Minibinder mutations against ribosomal RNA methyltransferase H

The site on ribosomal RNA large subunit methyltransferase H from Nitrospirota poses a mixed chemical problem. Its helices present aromatic and aliphatic side chains among charged ones, while neighboring loops expose both nonpolar patches and backbone polar groups. A binder has to cover the greasy parts without stranding polar groups that give up their water. Every structure here, and every gain, loss or tie, is a computational estimate rather than a measurement.

Target sequence: MAYKKKIRILWVGKTREGYLQAGIDRYTGLLKHHADLQIKTIREERGCKDRNLAIKKEGERILRAVDGDFILLSERGILLDSLKFAELLDRRERLTFVLGGPFGVDRPVYEGAEMVLSLSPLTFTHEMSRLILLEQLYRAFTIIKGKGYHY

Starting design, a three-helix minibinder of 72 residues: NSPEEDDRIAQEFAELMGKIQRKNYRNLSVAELREKIAEYDEAIEIMRGDPNRQRALRAQRGVAQDLLAEKQ

Co-folded model of the target and the binder:
């Protein structure tokens, strides 16, 4: 029996930029051939005057929604290139990725993460990071499939 | 997918990231655009050995370079 890898992605807030949503839809379609992909949108605390309280509430929601270990994507994380990210993916039957909202995540989410990763030496908006993750996941599967080309 | 199709998809992504950043950078000053270009130069160097990530970074840098030229 050939099970696809199970990949969950949790991110905070809906995607509001139409061209980003189109890119997300494109890569979600590409990824369906390689993985059982589930994306869950965590409710954002919009309009909250207290940024720290908003981030705390979003963090509590994240921690309630995760089921087991998760990998936090953050600019503060360890930078992995495409090859090392593919190796991480190849070793696992299930992965859960978490992306925070516009202001990131609070300390309990960092402390709860199995690993904190970065996929870019540059900082991108939280919505752009969603598209970057999906593209890097697709590339990782391409690398995994291409292991037979290593000549 | 074939290696050629994978390259096409990688180029498609680079172009999309460029379009996104053109929207984000269109109101930046000359000084701010120069700073972005320097950040991309450094990022491209950090990602040596990862040509697909470099491709996307170069496309985004190219957009900043084009916008800089348009303002001068």
């Amino acid at each position: 029996m050939a099970y696809k890898k199970k990949i969950r992605i949790l991110w905070v807030g809906k995607t509001r930029e139409g061209y980003l949503q189109a890119g997300i839809d494109r890569y979600t379609g590409l990824l369906k051939h390689h993985a059982d992909l589930q994306i869950k949108t965590i409710r954002e605390e919009r309009g909250c005057k207290d940024r720290n309280l908003a981030i705390k509430k979003e963090g509590e929601r994240i921690l309630r929604a995760v089921d087991g270990d998760f990998i936090l994507l953050s600019e503060r994380g360890i930078l992995l290139d495409s090859l090392k990210f593919a190796e991480l993916l190849d070793r696992r039957e299930r992965l859960t990725f978490v992306l925070g909202g516009p202001f990131g995540v609070d300390r309990p989410v960092y402390e709860g993460a199995e690993m904190v990763l970065s996929l870019s030496p540059l900082t991108f908006t939280h919505e752009m990071s969603r598209l970057i993750l999906l593209e890097q996941l697709y590339r990782a599967f391409t690398i995994i499939k291409g292991k037979g080309y290593h000549y | 997918n074939s290696p050629e199709e994978d390259d096409r998809i990688a180029q498609e992504f680079a172009e999309l990231m460029g379009k996104i950043q053109r929207k984000n950078y269109r109101n930046l000053s000359v000084a701010e655009l120069r700073e972005k270009i320097a950040e991309y130069d450094e990022a491209i160097e950090i990602m040596r050995g990862d040509p697909n990530r470099q491709r996307a970074l170069r496309a985004q840098r190219g957009v900043a370079q084009d916008l800089l030229a348009e303002k001068q």

The binder's first helix lies along the target's helices, its second meets the target loop around P121, and the turn into its third approaches target L80 to S82. Each step mutates the incumbent, the best design so far, and is judged against it.

Step 1 combines F13T and R53K, and the predicted outcome is a large loss of engagement. In the incumbent, F13 in helix 1 rests against target Y27, L131 and E135, while R53 in helix 3 hydrogen bonds to target S82, Q136 and the backbone of L80 and L119. Threonine removes an aromatic ring and lysine offers fewer hydrogen bond donors. The variant cannot be placed reliably, and the blame cannot be divided between the mutations.

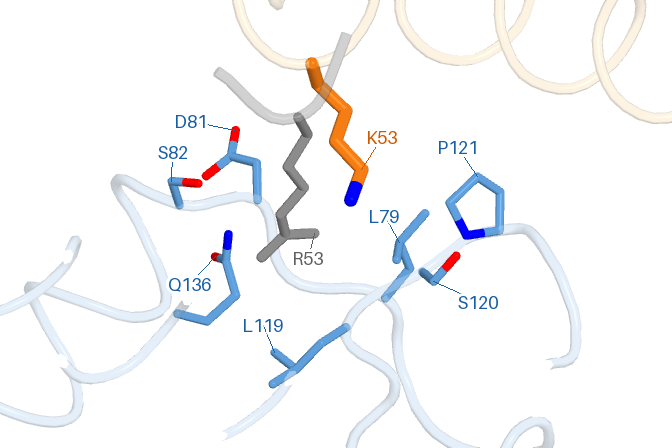
R53K, laid onto the earlier design's pose near target L79, D81, S82, L119 and Q136, with the old side chain gray, the new one orange and target residues blue. Each close-up shows one of several predicted models, with close polar atoms joined by dashes; a bond that most other predictions lack is treated as absent in the text.

In step 2, variant N1M behaves in the model as a binder equivalent to the incumbent. The terminal asparagine hydrogen bonds to target Y138, whereas methionine only grazes target L30, Y138 and K145. A bond at an exposed chain end is probably worth little. N1 stays.

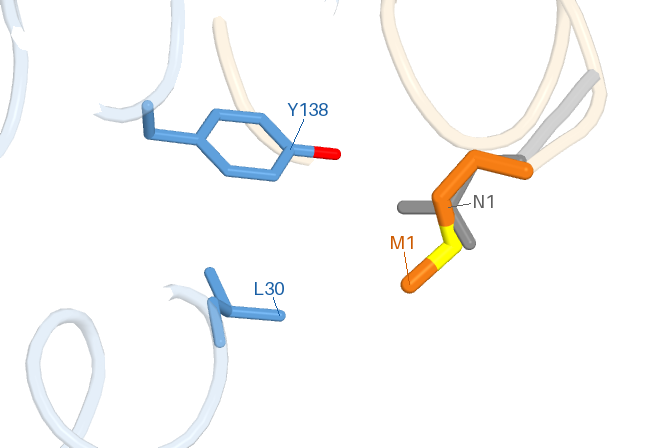
N1M beside target L30 and Y138.

After I9V in step 3, the predicted affinity is lower. Isoleucine in helix 1 sits against target Y27, L30 and Y138. Valine keeps these neighbors and gains a backbone hydrogen bond to target Y27, with added contacts at binder M47 and D50. The contacts alone do not explain the loss, though one less carbon may fill this hydrophobic patch less well.

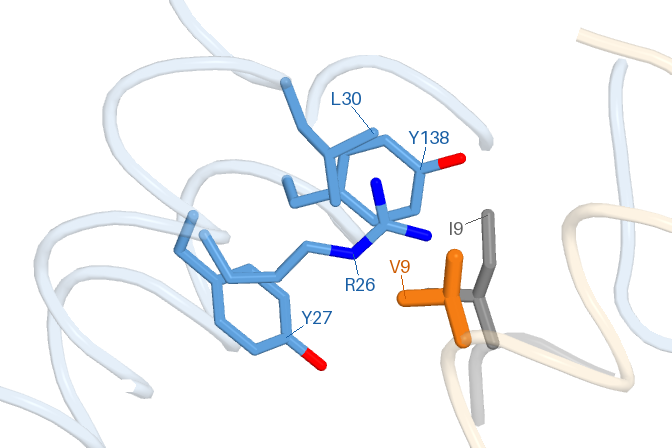
I9V among target R26, Y27, L30 and Y138.

Step 4 tests I9A, which the calculation places far below the incumbent. No dependable binding mode emerges. Alanine has little to offer the tyrosines and leucine that I9 covers, and the decline from isoleucine through valine to alanine suggests that nonpolar volume matters here. I9 is retained.

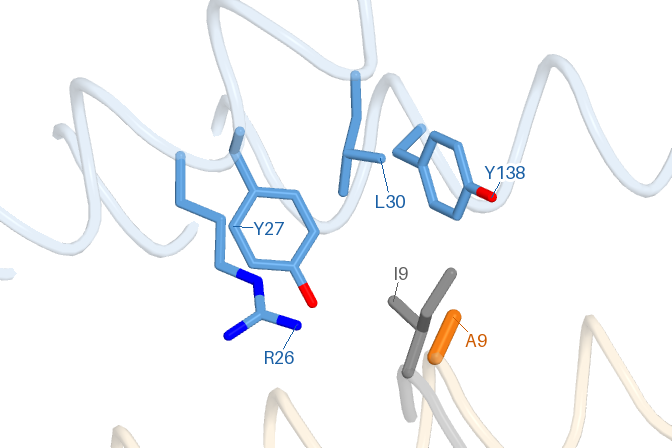
I9A with target R26, Y27, L30 and Y138.

Under E39W in step 5, the computed affinity stays about where it was. The glutamate in helix 2 only brushes target L122. Tryptophan settles against that leucine, and binder Q60 comes to rest on target F124. The extra contact brings no evident benefit, perhaps because binder Y40 and A43 already cover the leucine, and E39 remains.

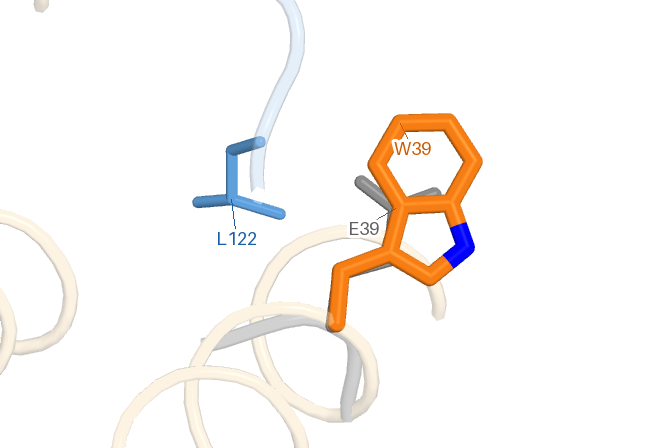
E39W next to target L122.

Per the model, V63A in step 6 probably gives a large boost in affinity. Neither valine nor alanine at this helix 3 position makes lasting contact with the target, so the interface contacts offer no explanation. Alanine favors helices more than the beta-branched valine does, and it may steady the binder or let its helices settle differently. V63A enters the incumbent.

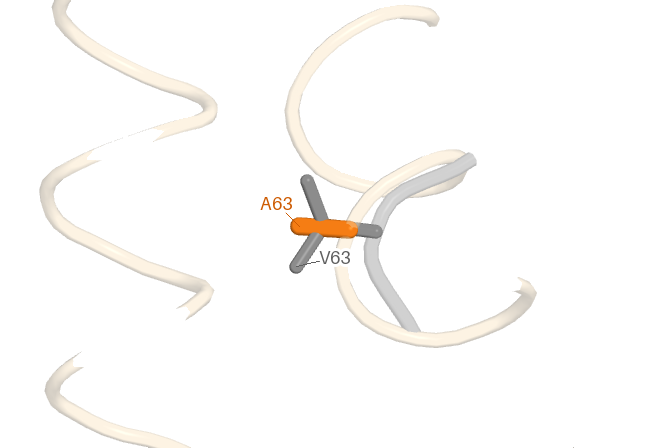
V63A, with no target residue close enough to be drawn.

The predicted outcome of Q60R in step 7 is a large loss. Glutamine in helix 3 lightly touches target F124 and M128. Arginine also reaches target S120 and T123 but makes only glancing contact with any of them, and binder Q21 loses its packing on target M128. A bulky charge with no acidic partner probably suits this largely nonpolar spot poorly.

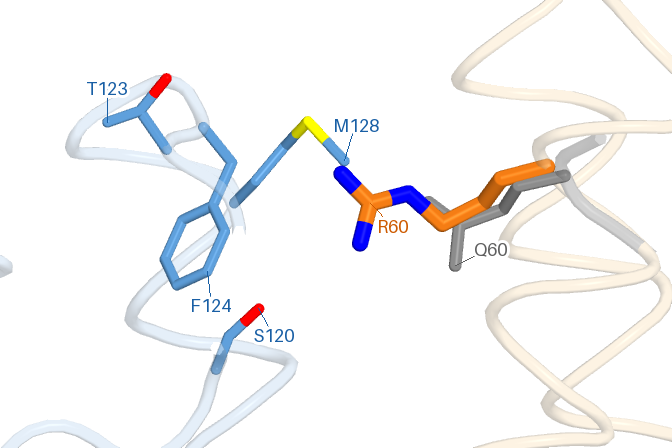
Q60R near target S120, T123, F124 and M128.

Step 8 pairs I20V with N27G, and the variant behaves in the model as an improved binder. Valine in helix 1 preserves the isoleucine's contacts with target Y19, L20 and M128. Binder position 27 lies in a loop and has no persistent target contact in either form. Valine may fit more comfortably, or glycine may ease the turn, but neither is tested alone. Both are carried forward.

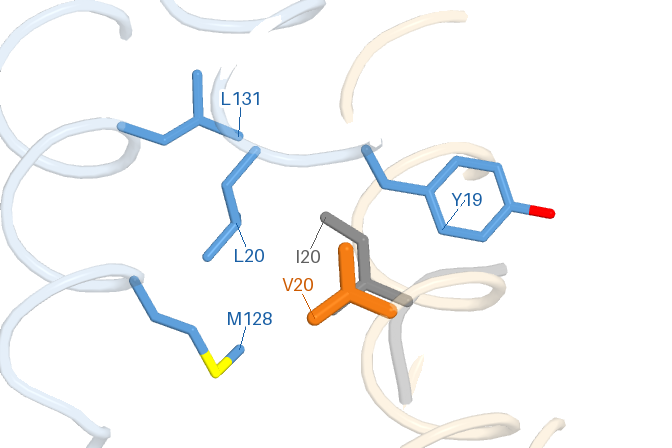
I20V against target Y19, L20, M128 and L131.

After D6V in step 9, the affinity is predicted to be lower. The aspartate, early in helix 1, hydrogen bonds to target Y138. Valine gives that up and leans on target T142. Elsewhere, binder N52 gains a hydrogen bond to target R139 and binder R53 loses one to target S82. Nonpolar contact seems a poor substitute for the bond to the tyrosine, and valine may also weaken the helix.

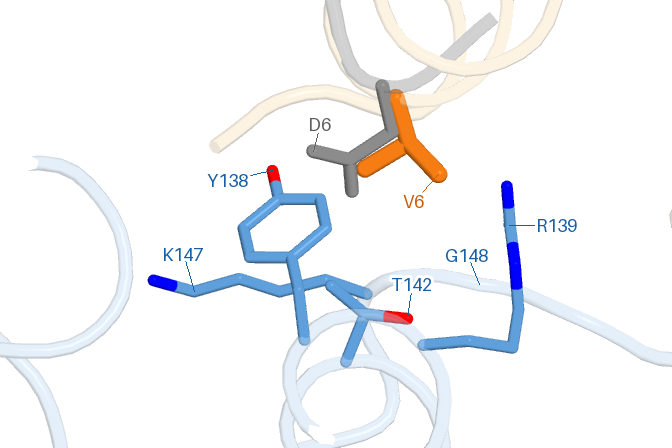
D6V near target Y138, R139 and T142.

In step 10, modelling puts K19W far below the incumbent. Both lysine and tryptophan at this helix 1 position lie against target Y19. With tryptophan, binder F13 picks up target I132, but binder K23 stops packing on target E17. The rigid ring may disturb this edge of the interface, although such small contact changes hardly account for so large a drop.

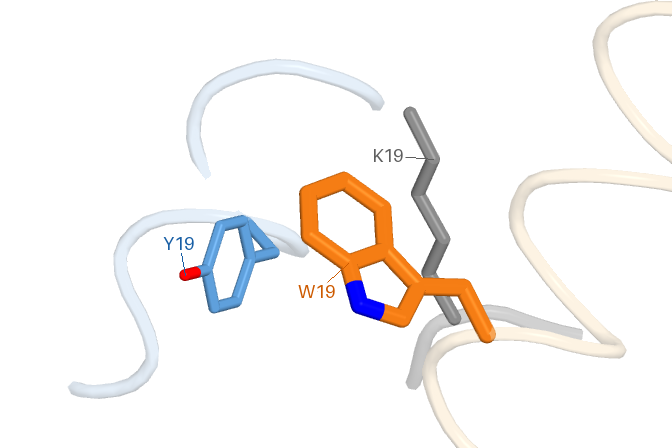
K19W beside target Y19.

Under R53K alone in step 11, the predicted affinity moves downward. Lysine still hydrogen bonds to the backbone of target L80 and L119 and still touches Q136. It loses the arginine's hydrogen bonds to target S82 and Q136 and its packing on D81 and L119. With charge conserved, the likely difference is the flat guanidinium group, which can serve several acceptors at once.

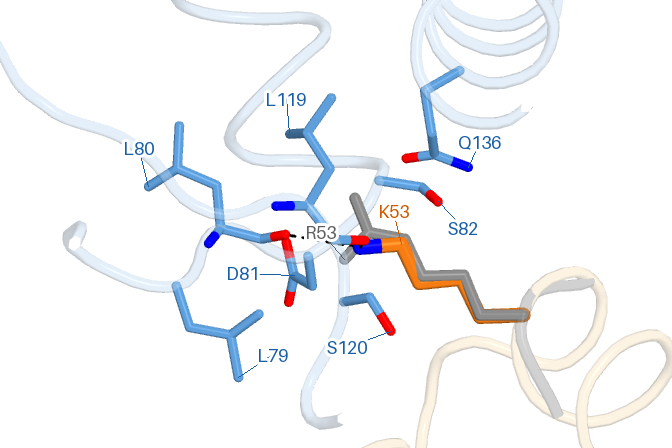
R53K among target L80, D81, S82, L119 and Q136.

Per the model, D50Q in step 12 probably lowers affinity sharply. From the loop before helix 3, aspartate hydrogen bonds to both the backbone and the side chain of target S82. With glutamine, which is longer and neutral, the complex has no trustworthy arrangement. The short carboxylate appears well matched to the serine and may also help organize the binder's turn.

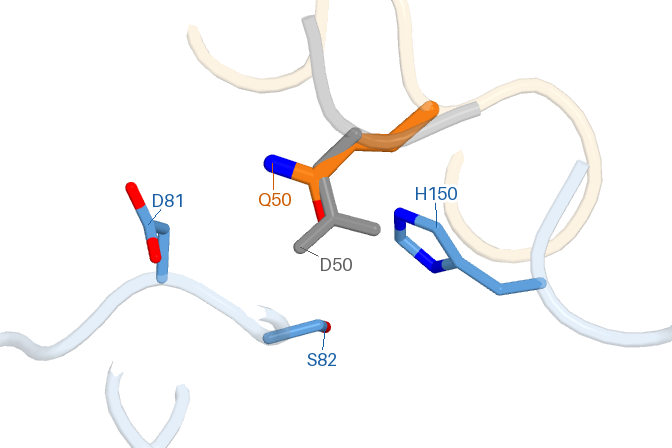
D50Q near target D81, S82 and H150.

The computed outcome of V20A in step 13 is a loss. Alanine keeps target Y19 and M128 but no longer reaches target L20, and binder K23 loses its packing on target E17. New contacts at binder I9, F13 and M17 do not compensate. Position 20 seems to need enough bulk to span all three hydrophobic partners, so valine stays.

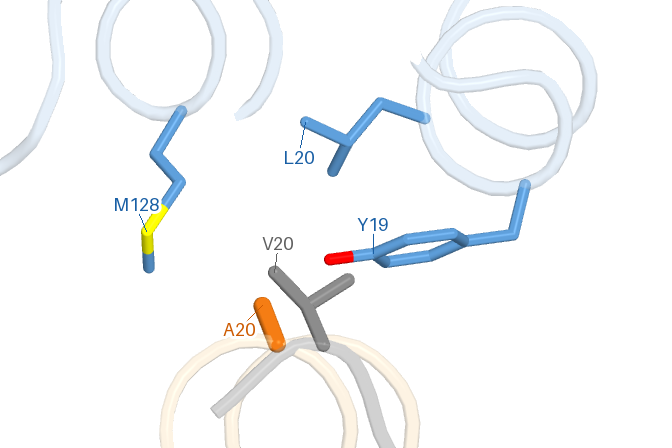
V20A with target Y19, L20 and M128.

In step 14, the variant carrying I46V and R53S behaves in the model as a severely compromised binder. I46 in helix 2 rests on target P121, whereas valine only skims P121 and L79. Serine at binder position 53 loses all of the arginine's hydrogen bonds, retaining faint contact with target S82 and Q136, while binder I9 gains a backbone bond to target Y27. Step 11 makes the missing arginine a plausible contributor, but the two effects are not separated.

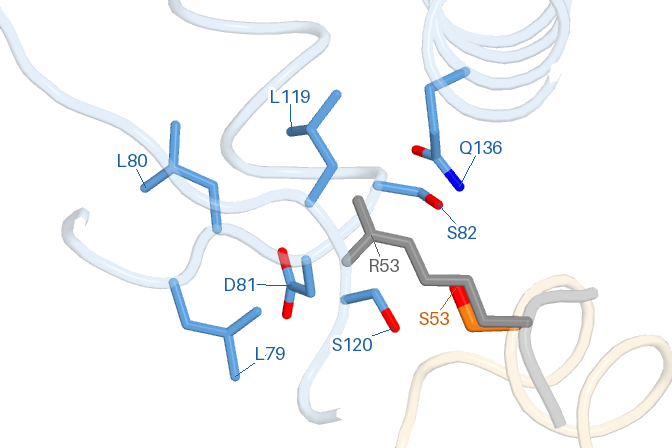
R53S among target L80, D81, S82, L119 and Q136.

After K19E in step 15, the modelled affinity is lower. Glutamate gives up the lysine's contact with target Y19, and binder K23 loses both its packing and its salt bridge with target E17, despite added contacts at binder F13 and D50. The new acid may repel target E17 or draw K23 away. Both replacements for K19 disturb that pairing, which suggests that lysine suits its neighbors as well as the tyrosine.

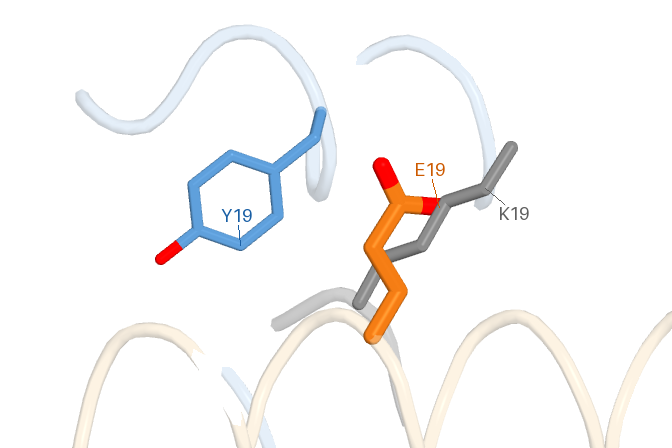
K19E beside target Y19.

Step 16 tests Q60M, which the prediction places above the incumbent. Where glutamine only grazes target F124 and M128, methionine packs against the F124 ring. Binder Y40 also gains target F124, F13 gains target I132, and N52 hydrogen bonds to target R139. A flexible, uncharged side chain appears to complete a hydrophobic cluster where arginine could not. Q60M is kept.

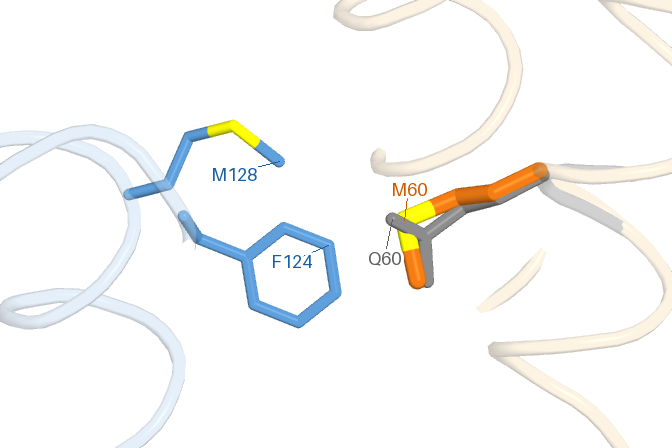
Q60M beside target F124 and M128.

The best design overall carries I20V, N27G, Q60M and V63A. It is predicted to bind far better than the start, with a confidently modelled interface.

Final design: NSPEEDDRIAQEFAELMGKVQRKNYRGLSVAELREKIAEYDEAIEIMRGDPNRQRALRAMRGAAQDLLAEKQ

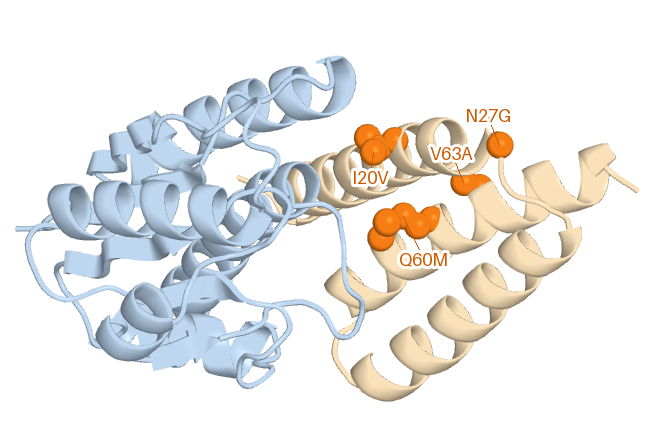
The final complex, with the target pale blue, the binder pale orange and side chains that differ from the start as orange spheres.

For this target, the predictions favor a nonpolar face on binder helix 1: isoleucine at 9 against target Y27, L30 and Y138, and a medium branched side chain at 20 against target Y19, L20 and M128. Binder F13 between them and I46 on target P121 are prudent to keep, though neither is mutated alone. Methionine at binder position 60 suits target F124, and alanine is preferred at 63, away from direct contact.

The favored polar anchors are binder D50 on target S82, binder R53 on target Q136 and the L80 and L119 backbone, and binder D6 on target Y138. Binder K19 and K23 suit the edge formed by target Y19 and E17. The predictions argue against shrinking I9 or V20, replacing D6, D50 or R53, putting arginine at 60, or putting tryptophan or glutamate at 19. The larger hydrophobic residues tried at binder positions 1 and 39 bring no predicted gain.